# Nanobody variants against a four-helix bundle protein

The target was a four-helix bundle protein: MAIHTELPIYKLTYELMLLTMELTKHMPRELKATLGRKLHEECFNLTILVYRANCATAKTPHLDMLLERVQVTELLFRLARDLRAISTGQYSRGFELTDKIGRQGNGWRKHSASSPAAPPSRR

The starting nanobody, numbered sequentially rather than by an antibody scheme, was: QLQLVESGGGLVQAGGSLRLSCTASGSVDAMGWFRQGPGKEREFVAYIVLVIDATYYADSVKGRFTISRDNAKNTLYLQMNSLKSEDTAVYYCAATYLRNRRWYKVWGKGTRVTVSS

Modelled complex:
Amino acid sequence: MAIHTELPIYKLTYELMLLTMELTKHMPRELKATLGRKLHEECFNLTILVYRANCATAKTPHLDMLLERVQVTELLFRLARDLRAISTGQYSRGFELTDKIGRQGNGWRKHSASSPAAPPSRR
Amino acid sequence: QLQLVESGGGLVQAGGSLRLSCTASGSVDAMGWFRQGPGKEREFVAYIVLVIDATYYADSVKGRFTISRDNAKNTLYLQMNSLKSEDTAVYYCAATYLRNRRWYKVWGKGTRVTVSS
């Protein structure tokens, strides 16, 4: 089991969190306090779900939740663009990250669901 | 395809109130109102994200407009109070839904609100 901070998908969630912190600084006041805060919460949750999936023997429940929250995060980025809280270019940076996280999360879920061997009992 | 039907537009005097309705023909994950005044770009008014139970308002309407939803009727409402001439616009309902891991957006045809002095 690799330490979760070395996983490519973790690094993507961390990059997304840093991007969200950057983008929130420039949002209109009302949206910063509401939409911006929600974006931070969702991005932080993605890092936690990656950690949980990495630690769990049965990974599928955590990866299903990760994939769901990635979709919610993407929705919030789409809303931020539509509400003009971020630019189209800023949206594209966020979408690139959520797309990569979603694709890698789905690949991880498929791998975990198809694995034939149970892990050795241990920990 | 998902359909949205708006109603409730009309002529109202400044300081008055109006309630807009938008009924969706199927399940949605977010709904909201945008508006377009004469010669202006379409702008955000209010939005509700059902999947996280969150609402958002444009600065220009905060405190005067209230967005809400009747889940049983699959209907979105916009209560507009203390109306100003600047609120004159065609109001569009928009909805967003997830299908096959992609977000789709659909617009209603709009309902006209005219605020007179």

All structures and binding outcomes here were computed, and none was measured experimentally.

## Trial 1

Binder tyrosine 56, which lay against target Leu31, Thr34, Leu35 and Leu79, was changed to serine. With serine in place, predicted binding was far worse, and the starting design remained the incumbent. No reliable complex emerged, probably because serine was too small to cover this largely hydrophobic patch.

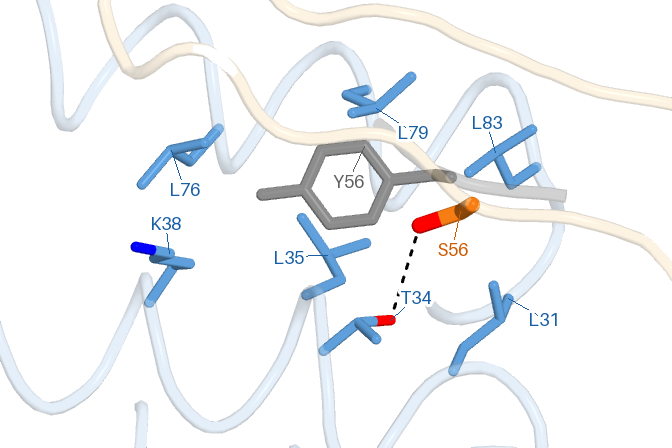
Binder tyrosine 56 (gray) to serine (orange), with target residues including Leu31, Thr34, Leu35 and Leu79 in blue. Throughout, dashed lines are the polar contacts of just the one model drawn; only those that persist from model to model count as bonds in the text.

## Trial 2

The substitution was valine 49 to tyrosine, at a binder position that only grazed target Leu75 and Leu79. In short, the prediction was far worse. The variant could not be placed with confidence, and I suspect there was too little room for a ring.

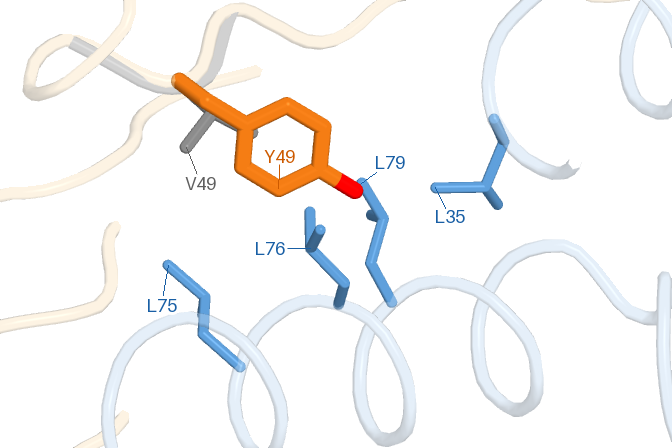
Valine 49 to tyrosine, overlaid on the incumbent's pose, with target Leu35, Leu75, Leu76 and Leu79.

## Trial 3

Binder tryptophan 103 rested on target Gln71, Glu74, Leu75 and Arg78, hydrogen bonding to Gln71's side chain and backbone. When it was changed to glutamine, predicted binding declined sharply. No dependable pose remained. Glutamine can form hydrogen bonds too, but presumably could not replace the indole's broad surface.

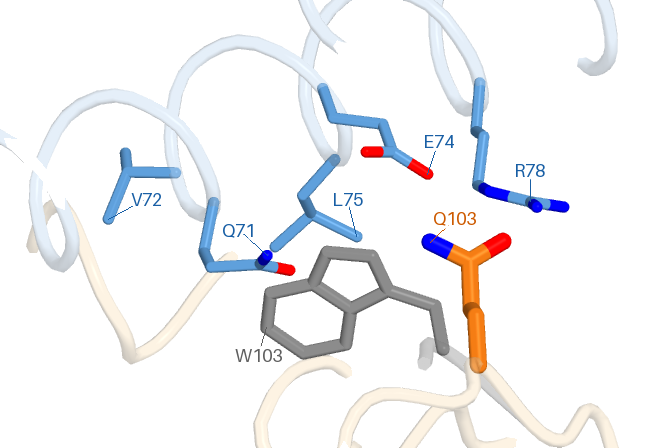
Tryptophan 103 to glutamine, overlaid on the incumbent's pose, near target Gln71, Glu74, Leu75 and Arg78.

## Trial 4

Next came binder valine 49 to phenylalanine, at the light contact with target Leu75 and Leu79. This greatly worsened modelled binding and left the pose uncertain. Since phenylalanine lacks tyrosine's hydroxyl, bulk was the likelier problem with both rings.

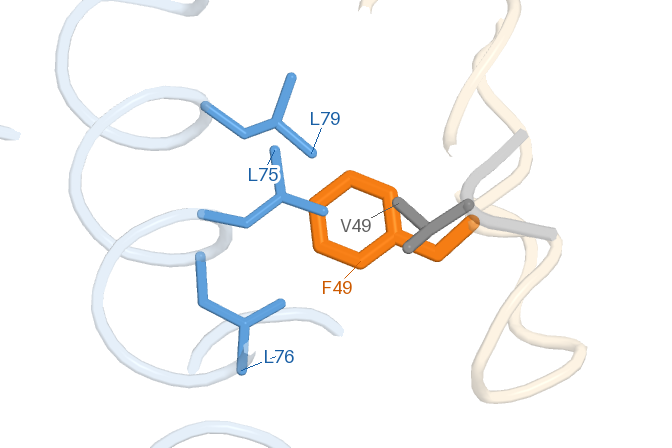
Valine 49 to phenylalanine, with target Leu75, Leu76 and Leu79.

## Trial 5

Binder lysine 105, which formed a salt bridge with target Asp82, was changed to threonine. In predicted binding the variant was much improved, and it became the incumbent.

Thr105 sat against target Asp82 and hydrogen bonded to both it and Arg78. A short, neutral hydroxyl side chain may suit this oppositely charged pair better than lysine, which complements only the aspartate. Elsewhere, binder Phe44 gained contact with target Leu31, and binder Asp59 bonded to the backbone of target Glu30. Binder Arg101 and Trp103 lost their hydrogen bonds to target Gln71, with Trp103 bonding to target Glu74 instead.

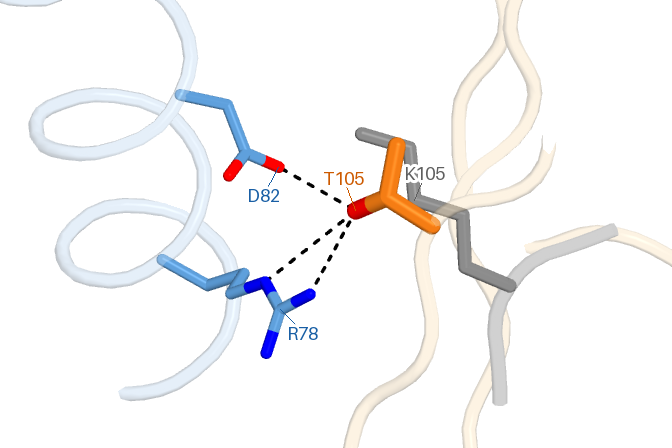
Lysine 105 to threonine, with target Arg78 and Asp82.

## Trial 6

With Thr105 carried forward, binder tyrosine 104, which only brushed target Arg78, was changed to proline. Predicted binding suffered badly, and no convincing pose was found. So slight a contact hardly explained this. Proline restricts the backbone, however, and may have displaced the binder's flanking Trp103 and Thr105.

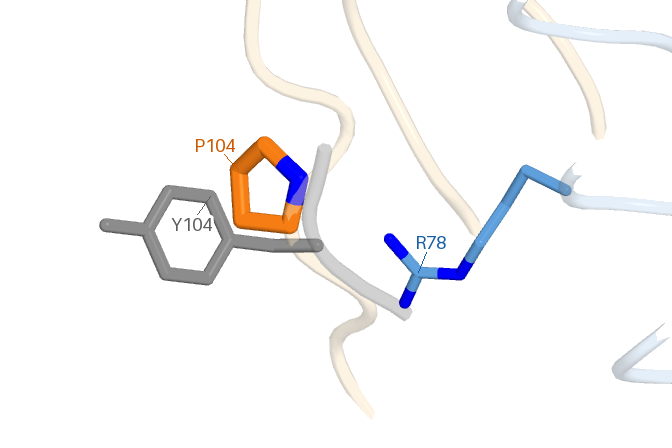
Tyrosine 104 to proline, with target Arg78.

## Trial 7

Binder valine 49, now nestled against target Leu75 and Leu76, was changed to alanine. With alanine there, the nanobody was predicted to bind far worse. It adopted a different pose, with Ala49 just reaching target Met21 and His40. Alanine probably underfilled a space that the aromatic rings had overfilled.

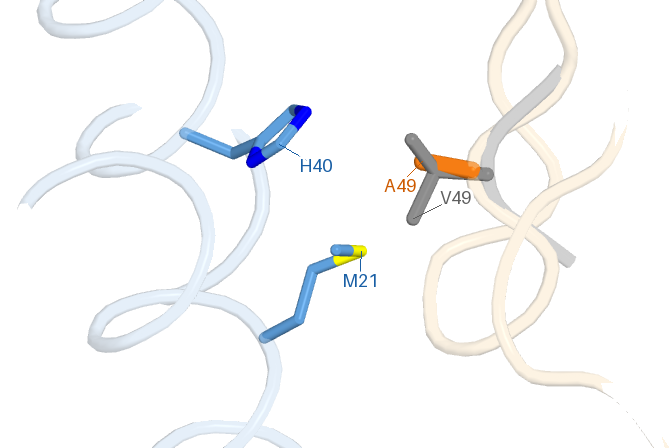
Valine 49 to alanine, with the incumbent overlaid on the variant's pose, beside target Met21 and His40.

## Trial 8

Binder tryptophan 103 to glutamine was tried in the Thr105 background. Here the tryptophan covered target Gln71, Glu74, Leu75 and Arg78, hydrogen bonding to Glu74 and, through its backbone, to Arg78. Put briefly, the computed result was far worse. The pose was again unreliable, suggesting that the ring's packing mattered whichever hydrogen bonds it made.

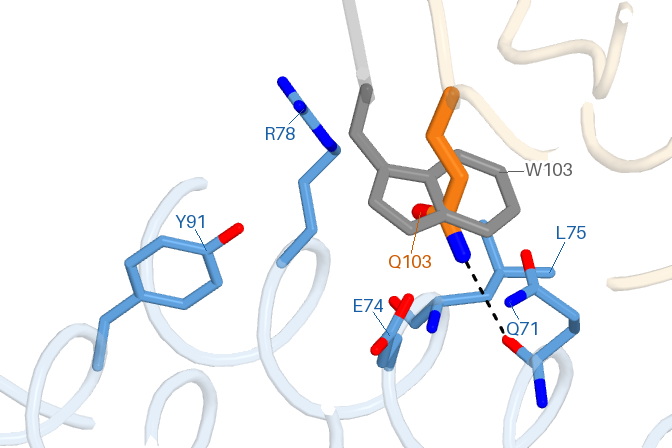
Tryptophan 103 to glutamine, with target Gln71, Glu74, Leu75, Arg78 and Tyr91.

## Trial 9

Binder tyrosine 56 still contacted target Leu31, Thr34, Leu35 and Leu79. When it was changed to phenylalanine, predicted binding held about steady, and the incumbent kept its tyrosine.

Phe56 retained contact with target Thr34 and Leu35, and binder Asp29 reached target Leu75. At target Glu30, binder Lys62 lost its packing and salt bridge, while binder Asp59 now bonded through its own backbone instead of the target's. The tyrosine's hydroxyl appeared dispensable as long as the ring stayed.

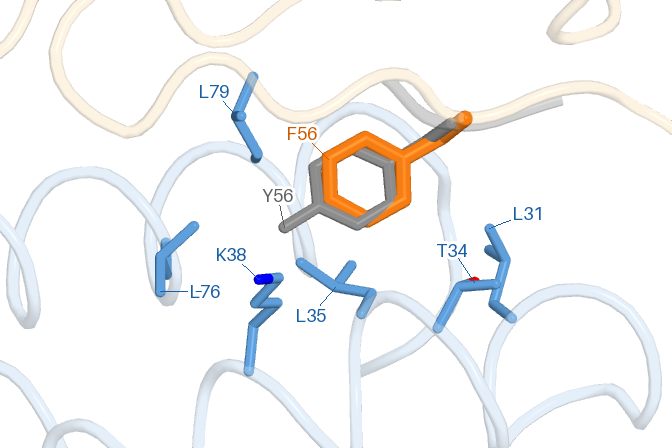
Tyrosine 56 to phenylalanine, near target Leu31, Thr34, Leu35 and Leu79.

## Trial 10

Binder tyrosine 56 to threonine replaced the same ring over target Leu31, Thr34, Leu35 and Leu79. It made modelled binding much worse. Thr56 touched Leu31 and Thr34 and hydrogen bonded to the latter, but no longer packed against Leu35 or Leu79. Binder Ala30 picked up target Leu79, while binder Asp59 and Thr105 lost their hydrogen bonds to target Glu30 and Asp82, respectively. The new polar contact apparently could not repay the lost hydrophobic cover.

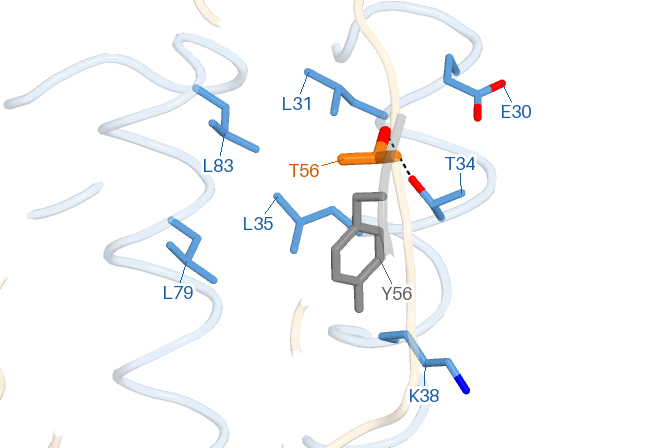
Tyrosine 56 to threonine, near target Leu31, Thr34, Leu35 and Leu79.

## Trial 11

Binder leucine 98, which leaned on target Gln71, was changed to isoleucine. The variant's predicted binding was severely impaired, with no trustworthy pose. The two residues are isomers, so shape was the likely cause, isoleucine branching closer to the backbone.

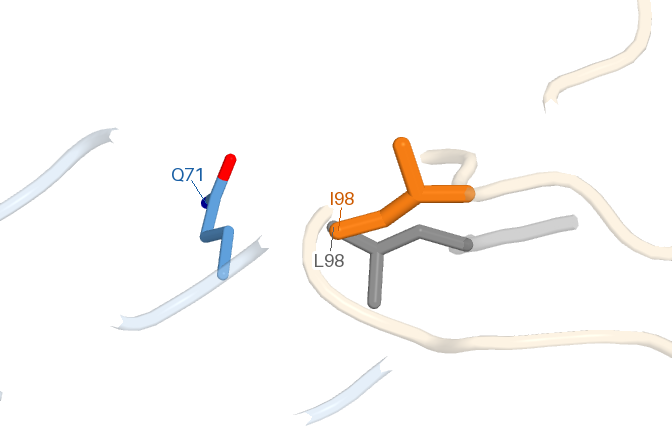
Leucine 98 to isoleucine, with target Gln71.

## Trial 12

Binder threonine 105, the hydrogen-bond partner of target Arg78 and Asp82, was changed to glutamate. Computed binding suffered heavily. Glu105 lost those bonds and put a negative charge near Asp82, which probably repelled it. Binder Phe44, Asp59 and Trp103 also gave up the contacts they had gained with threonine.

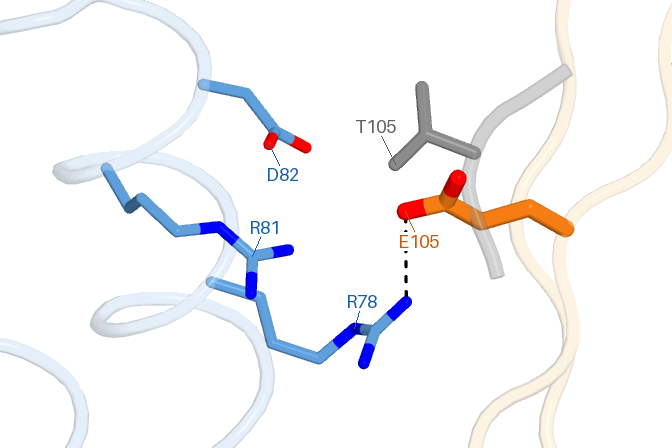
Threonine 105 to glutamate, with target Arg78, Arg81 and Asp82.

## Trial 13

Binder leucine 98, in contact with target Gln71, was changed to phenylalanine. With the ring in place, expected binding was far weaker. Phe98 still touched Gln71, but binder Trp103 lost its hydrogen bond to target Glu74. The ring may have disturbed nearby packing, although the contacts did not fully explain so large a drop.

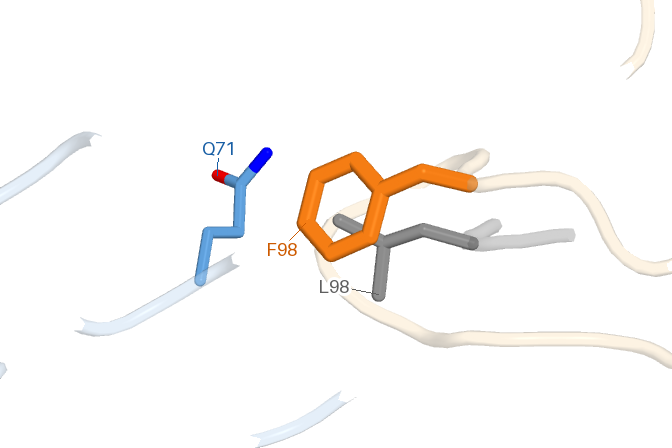
Leucine 98 to phenylalanine, with target Gln71.

## Trial 14

The substitution was binder tyrosine 56 to glutamate, facing target Leu31, Thr34, Leu35 and Leu79. In sum, the prediction was far worse. No credible complex formed, plausibly because the ring was gone and burying a carboxylate among leucines is costly.

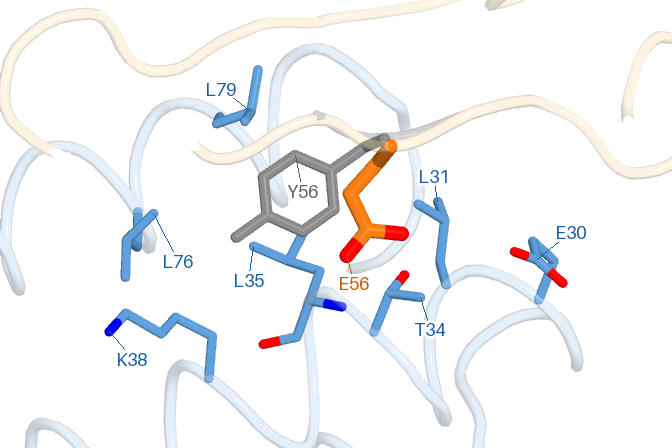
Tyrosine 56 to glutamate, overlaid on the incumbent's pose, near target Glu30, Leu31, Thr34, Leu35 and Leu79.

## Trial 15

Binder valine 49 lay against target Leu75 and Leu76. When it was changed to phenylalanine, this time alongside Thr105, predicted binding fell steeply. The placement was once more uncertain, consistent with a space too tight for a ring in either background.

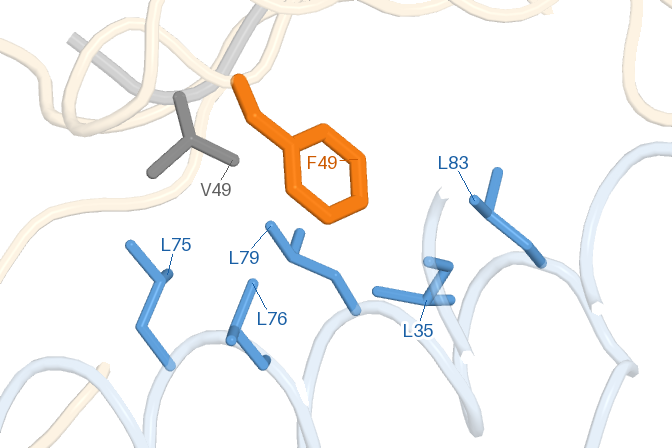
Valine 49 to phenylalanine, near target Leu75, Leu76 and Leu79.

## Trial 16

Next was binder tyrosine 47 to tryptophan, where the tyrosine met target Leu79 and Leu83. This greatly weakened modelled binding and gave no reliable pose. The larger indole may not have fitted where a single ring did.

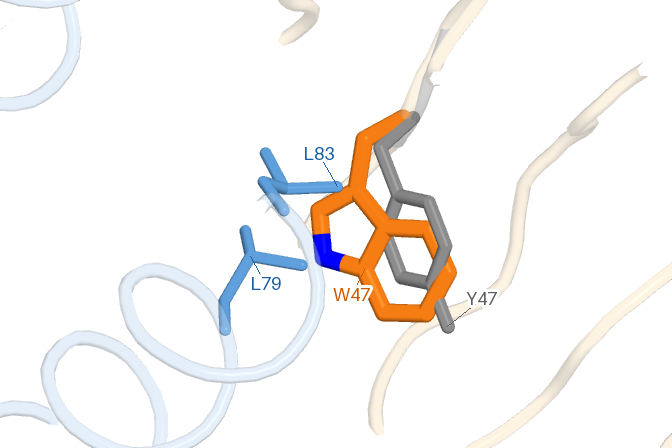
Tyrosine 47 to tryptophan, overlaid on the incumbent's pose, with target Leu79 and Leu83.

## Trial 17

Binder tryptophan 103, spanning target Gln71, Glu74, Leu75 and Arg78, was changed to methionine. The variant was predicted to be badly impaired, and its pose was unresolved. Hydrophobicity alone seemed insufficient, since methionine offers neither the flat face nor the hydrogen-bond donor of an indole.

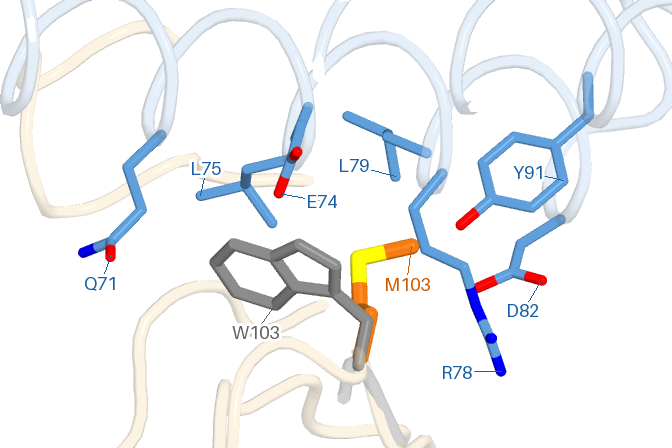
Tryptophan 103 to methionine, overlaid on the incumbent's pose, near target Gln71, Glu74, Leu75 and Arg78.

## Trial 18

Binder threonine 96, which touched target Leu75, was changed to isoleucine. Predicted binding improved, and this variant became the incumbent.

Ile96 kept the Leu75 contact and extended to target Arg78 and Leu79. Isoleucine preserves threonine's branching while replacing its hydroxyl with a larger nonpolar group, which probably suited the leucines. As in trial 9, binder Asp29 reached target Leu75, binder Asp59 switched to a bond from its own backbone, and binder Lys62 let go of target Glu30. That salt bridge therefore looked expendable.

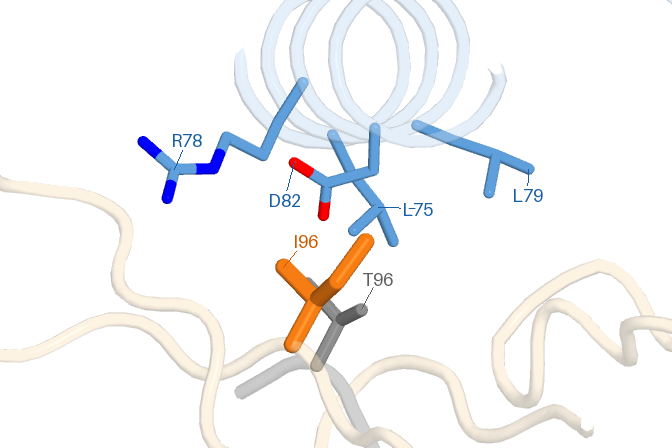
Threonine 96 to isoleucine, with target Leu75, Arg78, Leu79 and Asp82.

## Trial 19

With Ile96 and Thr105 retained, binder arginine 101, in marginal contact with target Phe95, was changed to tryptophan. The resulting nanobody was predicted to bind far worse. Trp101 settled against target Gln71, while binder Leu98 lost that contact and binder Asp59 lost its hydrogen bond to target Glu30. The new ring may have displaced a useful contact in making its own.

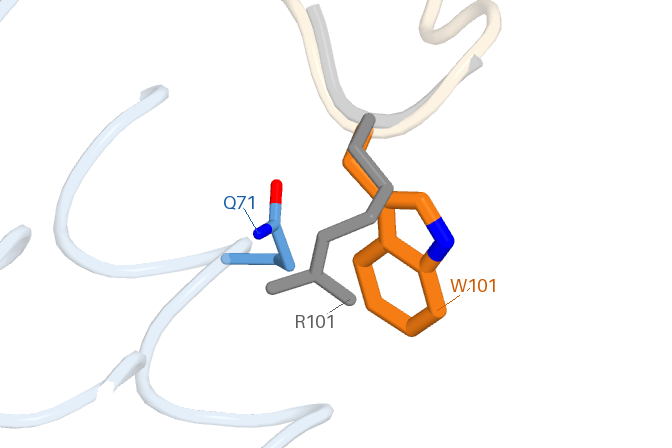
Arginine 101 to tryptophan, with the incumbent overlaid on the variant's pose, beside target Gln71.

## The best design and what the predictions favored

The best design combined lysine 105 to threonine with threonine 96 to isoleucine. It ranked far above the start and had a confidently predicted interface.

Its sequence was: QLQLVESGGGLVQAGGSLRLSCTASGSVDAMGWFRQGPGKEREFVAYIVLVIDATYYADSVKGRFTISRDNAKNTLYLQMNSLKSEDTAVYYCAAIYLRNRRWYTVWGKGTRVTVSS

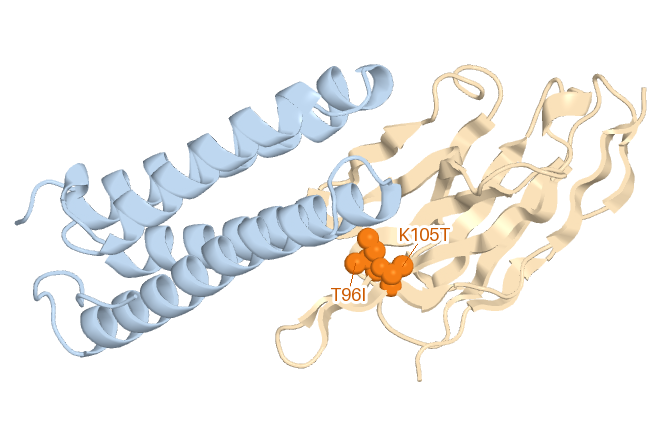
The final complex, with the target pale blue, the binder pale orange, and binder Ile96 and Thr105 as orange spheres.

The predictions favored closely fitted hydrophobic cover for the target's leucine-rich helices. Binder position 56 needed an aromatic ring, tyrosine or phenylalanine, over target Thr34 and Leu35. Valine suited position 49, against target Leu75 and Leu76. Tyrosine did better than tryptophan at 47, facing target Leu79 and Leu83, and isoleucine did better than threonine at 96. Binder Phe34, Phe44 and Ile52 added packing, and binder Glu41 paired with target Arg84, but these positions were not varied.

Along the more polar stretch of the site, the models preferred binder Leu98 on target Gln71 and binder Trp103 across target Gln71, Glu74, Leu75 and Arg78. At binder position 105 they preferred small, neutral threonine, hydrogen bonded to both target Arg78 and Asp82.

In the binder, they disfavored small or acidic residues at 56, rings or alanine at 49, flexible replacements at 103, proline at 104 and either charge tried at 105. Added bulk at 47, 98 or 101 also fared poorly, as did merely moving the branch at 98, so hydrophobic surface appeared to help only where its shape matched the target.